# Reading an antibody interface, swap by swap

The target is a Crinkler effector protein N-terminal domain-containing protein from Rhizophagus irregularis, possibly just one domain of it: MLGCFVVGKDKVFIIETDRIKTISQLRNSIKVYKKNVFKTFDANQITLWKVDIPVMKKLKINTDTNIAQNFGAVKLKEDFDTIEEYFGTNPTAKHIHVIVYLLLPDTTVSKSK

The starting binder is an antibody Fv with heavy-chain and light-chain variable domains: VH: EVQLLESGGGLVQPGGSLRLTCATSGFTSYPSVLSWVRQAPGKGLEWVSSYSESNEKTYYADSVKGRFTISRDNSKSTLSLHMNSLRAEDSALYFCAKGSNLVILGGAFRSWGQGTLVTVSS VL: DIQMTQSPSTLSASVGDRVTITCRASQSVSSYLAWYQQKPGKAPKLLIYTASNLQSGVPSRFSGSGSGTEFTLTISSLQPDDFATYYCQHGYSTPYTFGQGTKVEIK

In silico complex, binder last:
């Protein structure tokens, strides 16, 4: 199980990892779980960072926070990397393991004009 | 802490050229949208140009297209605005501003420099 | 291009007054609307992002509301530090545009 937190939101949520293996699959699982937030976004707009932070510290994570400097966060760059490679088999209970940033599209913005 | 420091403003004749530079530091873990926003004396704010770090694309206001070029040099942590064919209406205080592609921020410019003054006059 | 129109252009008020500034977009900007405060000789300061979210360090007397084409900035009880010019700005798409500004002056 991985604790996930979307920057700008207020709730930690859990992704079950027993049926997924890769970072690409993790990203898709997050999108599906949070479909009300992500319904108009592609999976490639979801940027993931590895952390290991007690859930009690979630209020210290906002859009002003440098998570790499403050919490040693590592960006999950490679889609084919495994979840086990980053988080092992027994992630710490009641921790945030994944920080999620939601970005606008790289190449196209749907313009109403 | 985000810090933005503009330089390169000055007095220039119509038709002249000028290069503005913004030194950047203290950025966060997500991609920035770096922008130039100008303000003519006694006037409001006008967006001029943006550079998006997420896709490396550049964007320009119609009033400056073909005359101004924005560029980012990551190795020197600088944002530049090359201004050619300057006109009297380009006279303004030019701010460097930082936003991001984060949806939650809605395209807001959260950090601003103090500006560099460009005066286009004969 | 999306035009941003603020009203009023100038507003005279006293300390303690409730101040309301409106911003209208020529077409929907969803909730991608920011409010800034600017004092003479200073850079703009972000107050509100995404229509209603208070920027860190901004006093709670500031609030924003609206979506689509109609947006409001409210100062619940005007303080001496709040006499300034206020701008709205959409972040929906390029070109990003600002409202013309609202100057809040002492009555």
């Amino acid at each position: 199980m991985l604790g996930c937190f979307v920057v700008g939101k207020d709730k930690v949520f859990i992704i079950e990892t027993d049926r997924i293996k890769t970072i690409s699959q993790l990203r898709n699982s997050i999108k599906v779980y949070k479909k009300n937030v992500f319904k108009t976004f592609d999976a490639n707009q979801i940027t993931l960072w590895k952390v290991d932070i007690p859930v009690m510290k979630k209020l210290k994570i906002n859009t002003d926070t440098n998570i790499a400097q403050n919490f040693g966060a590592v960006k999950l760059k490679e889609d084919f990397d495994t979840i086990e490679e980053y988080f092992g088999t027994n992630p710490t209970a009641k921790h945030i393991h994944v920080i999620v940033y939601l970005l606008l599209p790289d190449t196209t913005v749907s313009k109403s004009k | 802490e985000v810090q933005l420091l503009e330089s390169g403003g000055g007095l220039v004749q119509p038709g002249g050229s000028l290069r503005l530079t913004c030194a950047t530091s203290g950025f966060t873990s997500y991609p920035s949208v770096l922008s130039w926003v100008r303000q003519a004396p006694g006037k409001g704010l006008e967006w001029v140009s943006s550079y998006s770090e997420s896709n490396e694309k550049t964007y320009y206001a119609d009033s400056v297209k073909g005359r101004f070029t924005i560029s980012r040099d990551n190795s020197k942590s600088t944002l530049s605005l090359h201004m050619n064919s300057l006109r009297a209406e380009d006279s303004a205080l030019y701010f460097c501003a930082k936003g991001s592609n984060l949806v939650i921020l809605g395209g807001a410019f959260r950090s601003w420099g103090q500006g560099t003054l460009v005066t286009v006059s004969s | 291009d999306i035009q941003m129109t603020q009203s009023p252009s100038t507003l005279s008020a006293s300390v303690g007054d409730r101040v309301t500034i409106t911003c209208r977009a020529s077409q929907s900007v969803s909730s991608y609307l920011a409010w800034y405060q600017q004092k003479p000789g200073k850079a703009p300061k972000l107050l509100i992002y995404t229509a209603s979210n208070l920027q860190s360090g901004v006093p709670s007397r500031f609030s924003g509301s609206g979506s689509g084409t109609e947006f409001t900035l409210t100062i619940s009880s005007l303080q001496p530090d709040d006499f300034a010019t206020y701008y709205c700005q959409h972040g929906y798409s390029t070109p990003y545009t600002f409202g013309q500004g609202t100057k809040v002056e002492i009555k």

Numbering runs sequentially along each chain, without an antibody numbering scheme. At the start, heavy-chain CDR-H3 lies along target Tyr101 to Leu104, where a strand becomes a loop, and also reaches target Phe41, Thr63 and Asp64. CDR-H1 meets target Trp49, Thr63 and Asn66, while CDR-H2 meets target Asp106.

Every structure and binding outcome here is computed, not measured. Each design is built on and compared with the best so far, called the incumbent.

## 1. Heavy-chain p.Ser52Leu + p.Lys57Arg

Q: Can I order p.Ser52Leu + p.Lys57Arg without worrying about losing binding?

A: Yes, predicted binding improves. In CDR-H2, Ser52 has no steady contact, whereas Leu52 grazes target Thr107. Lys57 only brushes target Asp106, while Arg57 rests against target Val109. Elsewhere, heavy-chain Ser29 trades hydrogen bonds with target Asn66 and Ala68 for one with target Tyr101. The larger side chains may reach the target loop better, but neither can be credited alone. This design becomes the incumbent.

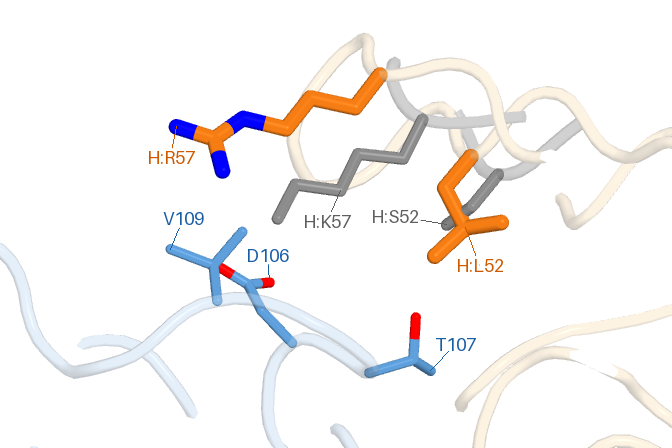
Heavy-chain p.Ser52Leu + p.Lys57Arg, with old side chains in gray, new ones in orange, and target Asp106, Thr107 and Val109 in blue. These views use one predicted model apiece and draw its polar contacts as dashes; the text goes by what most predictions agree on, which may be fewer bonds.

## 2. Heavy-chain p.Asn101Leu

Q: Does p.Asn101Leu reduce the binder's affinity for the target?

A: No, predicted affinity seems steady. At this CDR-H3 position, both asparagine and leucine lie against target Leu104 and hydrogen-bond to it backbone to backbone. That bond needs no polar side chain, which may explain why a similarly sized hydrophobic one is tolerated. The incumbent stays.

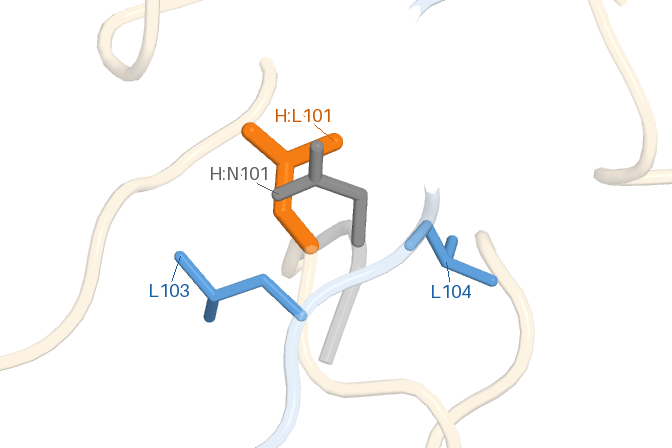
Heavy-chain p.Asn101Leu beside target Leu103 and Leu104.

## 3. Heavy-chain p.Arg57Trp + p.Val103Tyr

Q: In which direction does p.Arg57Trp + p.Val103Tyr push binding?

A: Sharply downward in the prediction, and no reliable pose emerges. In the incumbent, Arg57 touches target Val109, while CDR-H3 Val103 nestles among target Phe41, Leu102, Leu103 and Leu104. Tyrosine may be too large for that hydrophobic patch, though the tryptophan could also be responsible. Neither swap is kept.

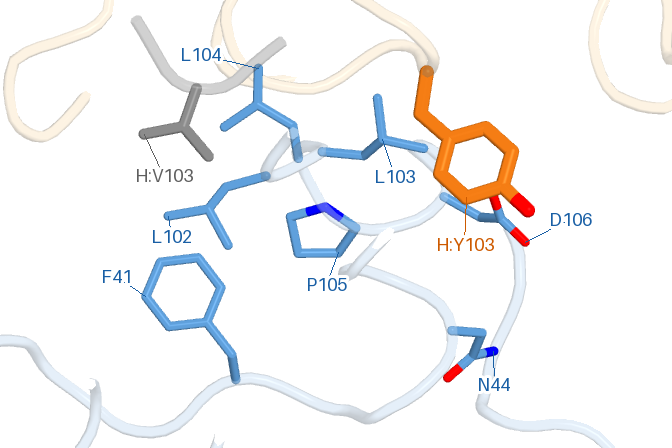
Heavy-chain p.Val103Tyr laid onto the incumbent's pose, near target Phe41 and Leu102 to Leu104.

## 4. Heavy-chain p.Tyr30Leu + p.Val103His

Q: Is p.Tyr30Leu + p.Val103His expected to keep, gain or lose binding?

A: It is expected to lose binding. In CDR-H1, Leu30 retains tyrosine's contact with target Tyr101 but loses its packing and hydrogen bond with target Thr63. His103 keeps target Phe41 and Leu102, including the backbone bond, but lets go of Leu103 and Leu104. A polar ring may fit this patch less well than valine, although either swap could matter. Both are dropped.

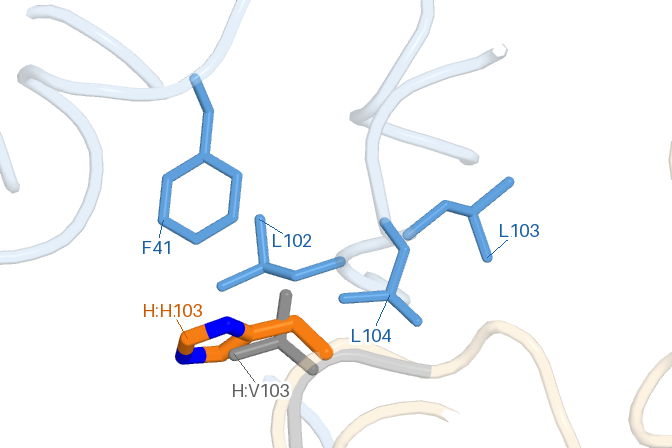
Heavy-chain p.Val103His with target Phe41, Leu102, Leu103 and Leu104.

## 5. Heavy-chain p.Arg110Gln

Q: Can I order p.Arg110Gln without worrying about losing binding?

A: No, binding is predicted to drop. CDR-H3 Arg110 hydrogen-bonds to target Thr63 and forms a salt bridge with target Asp64. Neutral glutamine keeps the hydrogen bond and touches both residues, but the salt bridge disappears and the pose shifts. This suggests the positive charge matters, and Arg110 stays.

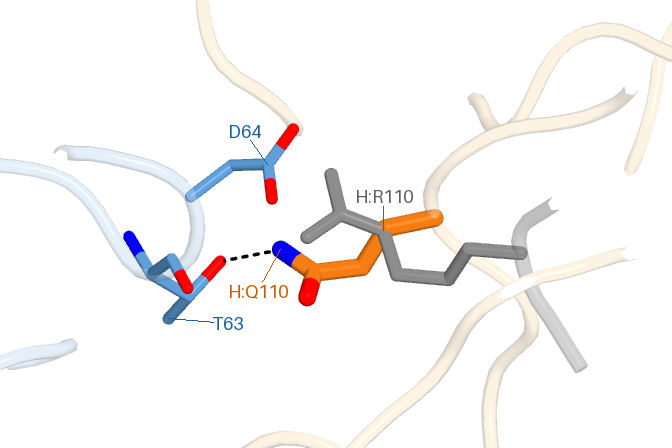
Heavy-chain p.Arg110Gln beside target Thr63 and Asp64.

## 6. Heavy-chain p.Ser29Thr + p.Tyr59Gln

Q: Does p.Ser29Thr + p.Tyr59Gln reduce affinity for the target?

A: Yes, computed affinity decreases. CDR-H1 Ser29 touches target Trp49 and hydrogen-bonds to target Tyr101, whereas Thr29 lies against target Asn66 to Ala68 instead. In CDR-H2, Tyr59 packs against target Thr108, which Gln59 hardly reaches. Either the added methyl group or the missing ring could be the cause. The incumbent stands.

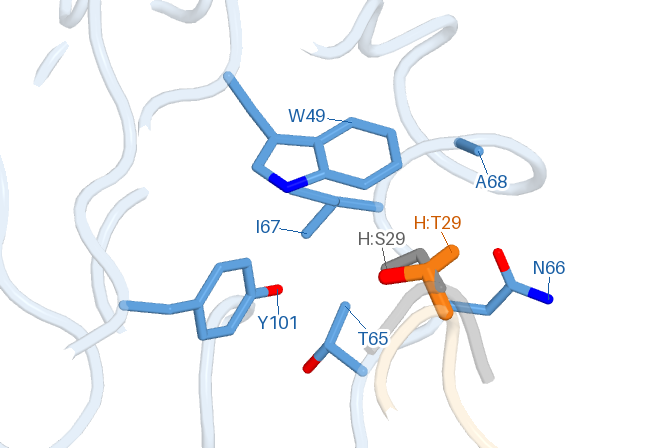
Heavy-chain p.Ser29Thr with target Trp49, Asn66 to Ala68 and Tyr101.

## 7. Heavy-chain p.Asn101Tyr + light-chain p.Thr94Val

Q: Which way do heavy-chain p.Asn101Tyr + light-chain p.Thr94Val push binding?

A: Downward, by prediction. The new tyrosine preserves the backbone bond to target Leu104 but moves its packing from Leu104 to Leu103. In CDR-L3, Thr94 touches and hydrogen-bonds to target Thr107. Valine has a similar shape but no hydroxyl, and merely skims target Thr108. The two effects cannot be separated here, and neither swap is kept.

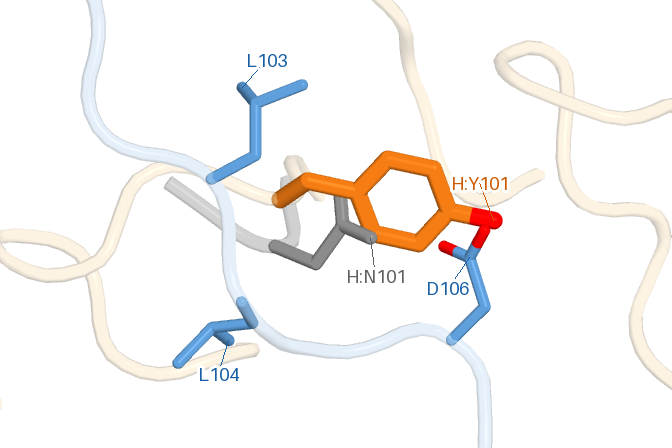
Heavy-chain p.Asn101Tyr near target Leu103, Leu104 and Asp106.

## 8. Heavy-chain p.Leu102Pro

Q: Should I expect p.Leu102Pro to keep, gain or lose binding?

A: Expect a large predicted loss, with no dependable pose. Heavy-chain Leu102 packs against target Tyr101 and Leu103, and both its neighbours make backbone bonds to the target. Proline shortens the side chain and constrains the backbone, plausibly disrupting that pairing. Leucine stays.

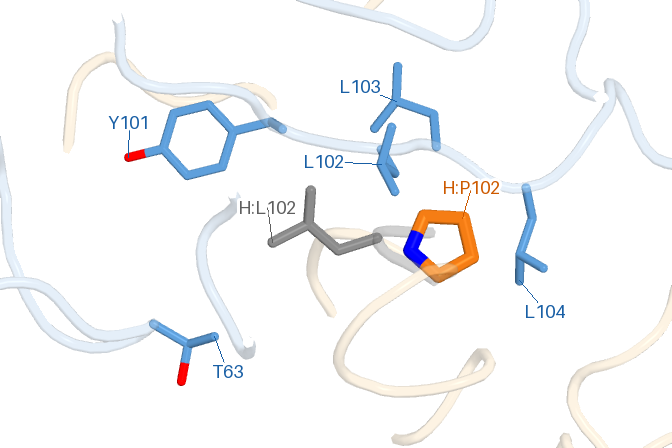
Heavy-chain p.Leu102Pro laid onto the incumbent's pose, near target Thr63 and Tyr101 to Leu104.

## 9. Heavy-chain p.Gly106Thr

Q: Can I order p.Gly106Thr without worrying about losing binding?

A: No, predicted binding falls steeply, and the variant cannot be placed with confidence. CDR-H3 Gly106 only grazes target Leu104, so lost contact explains little. Glycine may allow a bend or a tight fit that threonine cannot. The swap is discarded.

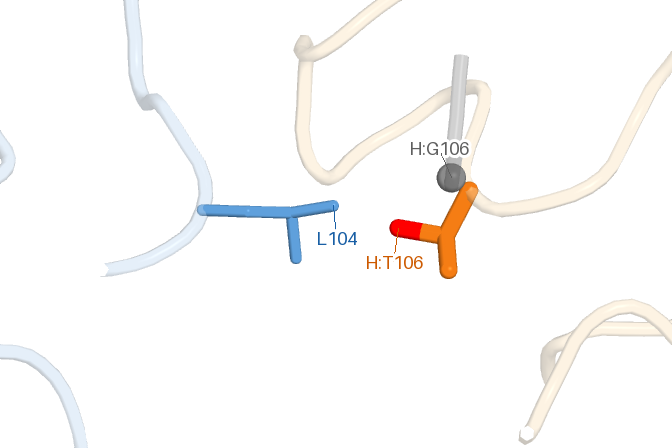
Heavy-chain p.Gly106Thr beside target Leu104.

## 10. Heavy-chain p.Gly106Val

Q: Does p.Gly106Val reduce affinity for the target?

A: Yes, predicted affinity decreases greatly, again without a trustworthy pose. Valine might seem a good partner for target Leu104, but like threonine it branches close to the backbone. Their shared result points to size or loop geometry more than polarity. Glycine stays.

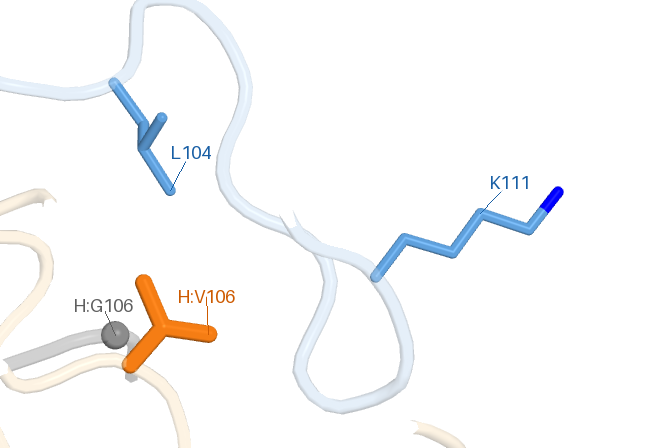
Heavy-chain p.Gly106Val with target Leu104 and Lys111.

## 11. Heavy-chain p.Leu52Ser + p.Ile104Asp

Q: In which direction does p.Leu52Ser + p.Ile104Asp push binding?

A: Far downward in the prediction, leaving no credible pose. In the incumbent, Leu52 brushes target Thr107 and CDR-H3 Ile104 rests on target Gly8. The starting design docks with Ser52, so suspicion falls on aspartate, whose charge would be costly to bury, though that swap is not tested alone. Both are dropped.

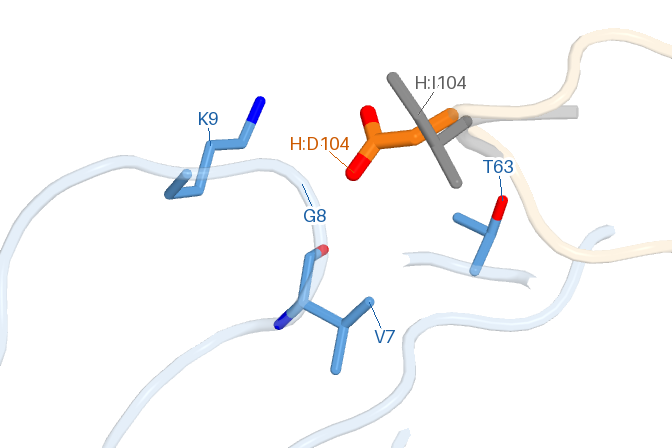
Heavy-chain p.Ile104Asp near target Val7, Gly8, Lys9 and Thr63.

## 12. Heavy-chain p.Asn101Phe

Q: Is p.Asn101Phe expected to keep, gain or lose binding?

A: It is expected to lose binding. Like tyrosine in design 7, phenylalanine keeps the backbone bond to target Leu104 while its packing moves to Leu103. Heavy-chain Ser29 also switches from target Tyr101 back to Asn66. Since leucine is tolerated here, the ring's bulk or shape is a likelier problem than hydrophobicity. Asn101 stays.

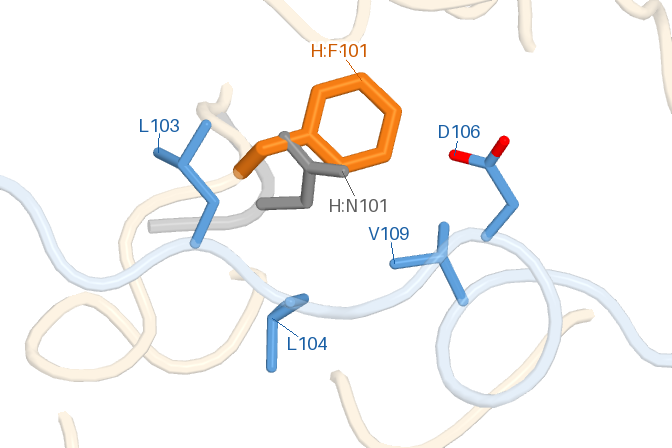
Heavy-chain p.Asn101Phe near target Leu103, Leu104, Asp106 and Val109.

## 13. Heavy-chain p.Leu102Gln + p.Arg110Thr

Q: Can I order p.Leu102Gln + p.Arg110Thr without worrying about losing binding?

A: No, modelled binding drops. Gln102 retains leucine's contacts with target Tyr101 and Leu103 and adds a hydrogen bond to the target Thr63 backbone. Thr110 gives up arginine's bond to Thr63 and replaces the target Asp64 salt bridge with a hydrogen bond. The pose shifts. The lost charge echoes design 5, though glutamine may contribute. The incumbent holds.

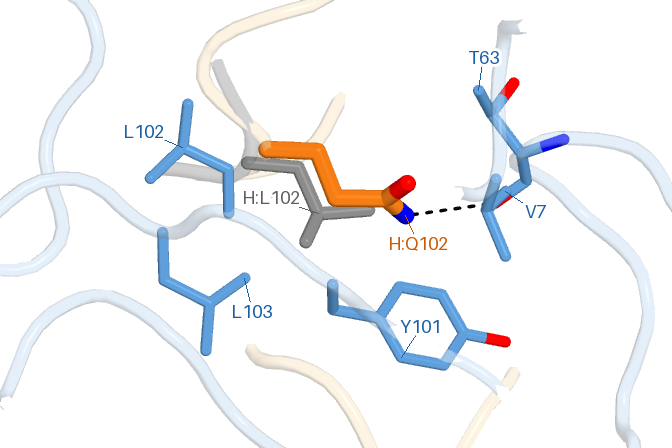
Heavy-chain p.Leu102Gln with target Thr63 and Tyr101 to Leu103.

## 14. Heavy-chain p.Ser54Pro

Q: Does p.Ser54Pro reduce affinity for the target?

A: No, predicted affinity increases greatly. CDR-H2 Ser54 only skims target Leu103 and Asp106, whereas proline packs against Leu103 and its backbone hydrogen-bonds to target Lys75. The pose shifts: heavy-chain Tyr30 leaves target Thr63 for Trp49, heavy-chain Pro31 meets target Tyr101, and heavy-chain Leu52 settles on target Asp106. Proline may stiffen the loop in a useful shape while supplying a nonpolar surface. This design becomes the incumbent.

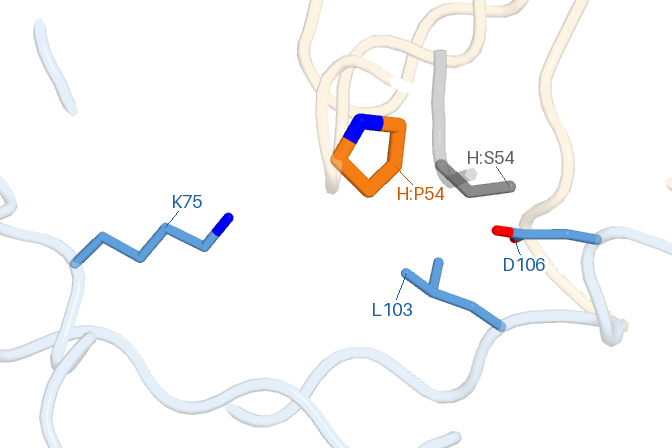
Heavy-chain p.Ser54Pro with target Lys75, Leu103 and Asp106.

## 15. Heavy-chain p.Leu52Val

Q: Which way does p.Leu52Val push binding?

A: Downward, according to the prediction. Leu52 lies against target Asp106, while the shorter valine touches target Thr107 instead. Heavy-chain Tyr59 also loses its packing and hydrogen bond with Asp106. Leucine's reach seems to support this cluster, and it stays.

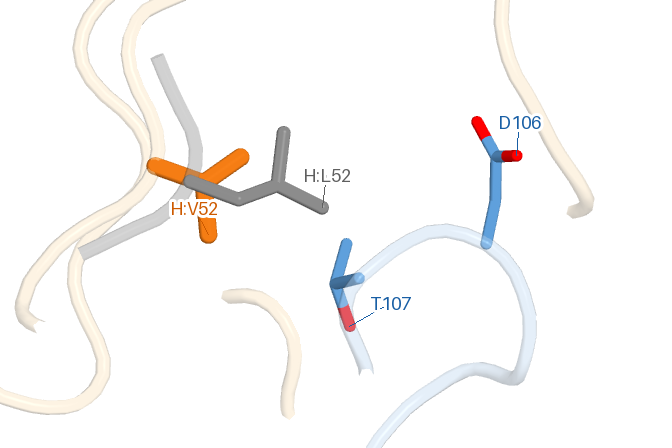
Heavy-chain p.Leu52Val beside target Asp106 and Thr107.

## 16. Light-chain p.Tyr32Arg

Q: Is p.Tyr32Arg expected to keep, gain or lose binding?

A: It is expected to lose binding. CDR-L1 Tyr32 packs against target Leu104, while arginine only brushes target Phe41 and Pro105. Heavy-chain Arg57 gains a salt bridge with target Asp106, but heavy-chain Leu52 loses contact there. A flat ring probably suits this hydrophobic spot better than a flexible, charged chain. The swap is not kept.

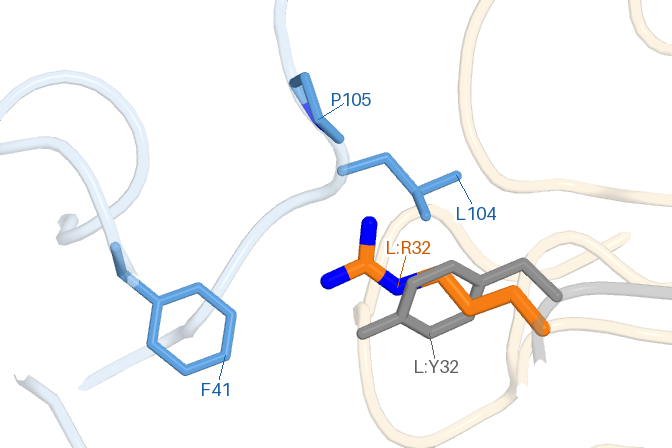
Light-chain p.Tyr32Arg with target Phe41, Leu104 and Pro105.

## The resulting binder

Design 14 is the best overall, carrying heavy-chain p.Ser52Leu + p.Ser54Pro + p.Lys57Arg. Its predicted binding is far better than the starting design's, with moderate confidence in the modelled interface.

Its sequence is: VH: EVQLLESGGGLVQPGGSLRLTCATSGFTSYPSVLSWVRQAPGKGLEWVSSYLEPNERTYYADSVKGRFTISRDNSKSTLSLHMNSLRAEDSALYFCAKGSNLVILGGAFRSWGQGTLVTVSS VL: DIQMTQSPSTLSASVGDRVTITCRASQSVSSYLAWYQQKPGKAPKLLIYTASNLQSGVPSRFSGSGSGTEFTLTISSLQPDDFATYYCQHGYSTPYTFGQGTKVEIK

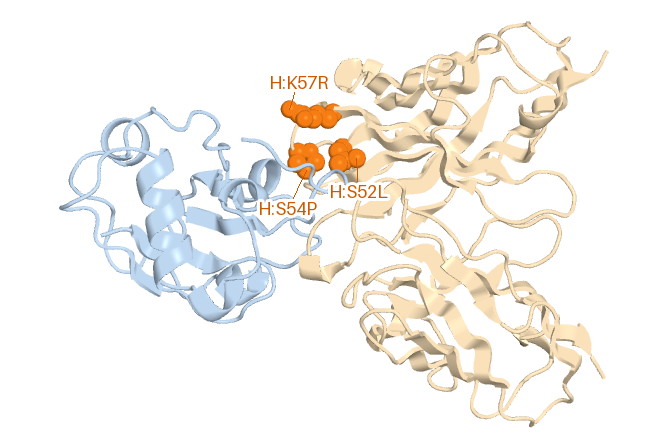
The final complex, with the target in pale blue, the binder in pale orange and side chains that differ from the start as orange spheres.

## What this target wants

The predictions favor a CDR-H3 whose heavy-chain positions 101 and 103 pair backbone to backbone with target Leu104 and Leu102. In that loop they favor medium-sized asparagine or leucine at 101, nonpolar Leu102, Val103 and Ile104, glycine at 106, and positive Arg110 facing target Asp64. The evidence for Val103 and Ile104 comes only from paired swaps.

Around this core, they favor heavy-chain Pro54 against target Leu103, heavy-chain Leu52 beside target Asp106, and aromatic light-chain Tyr32 against target Leu104. Heavy-chain Tyr30 and Tyr59 and light-chain Thr94 also make contacts, but none is tested alone.

On the heavy chain, the predictions argue against rings at 101, proline at 102, branched side chains at 106 and neutral residues at 110, and more tentatively against large or polar rings at 103 and a negative charge at 104. They also disfavor shortening heavy-chain Leu52 or replacing light-chain Tyr32 with arginine.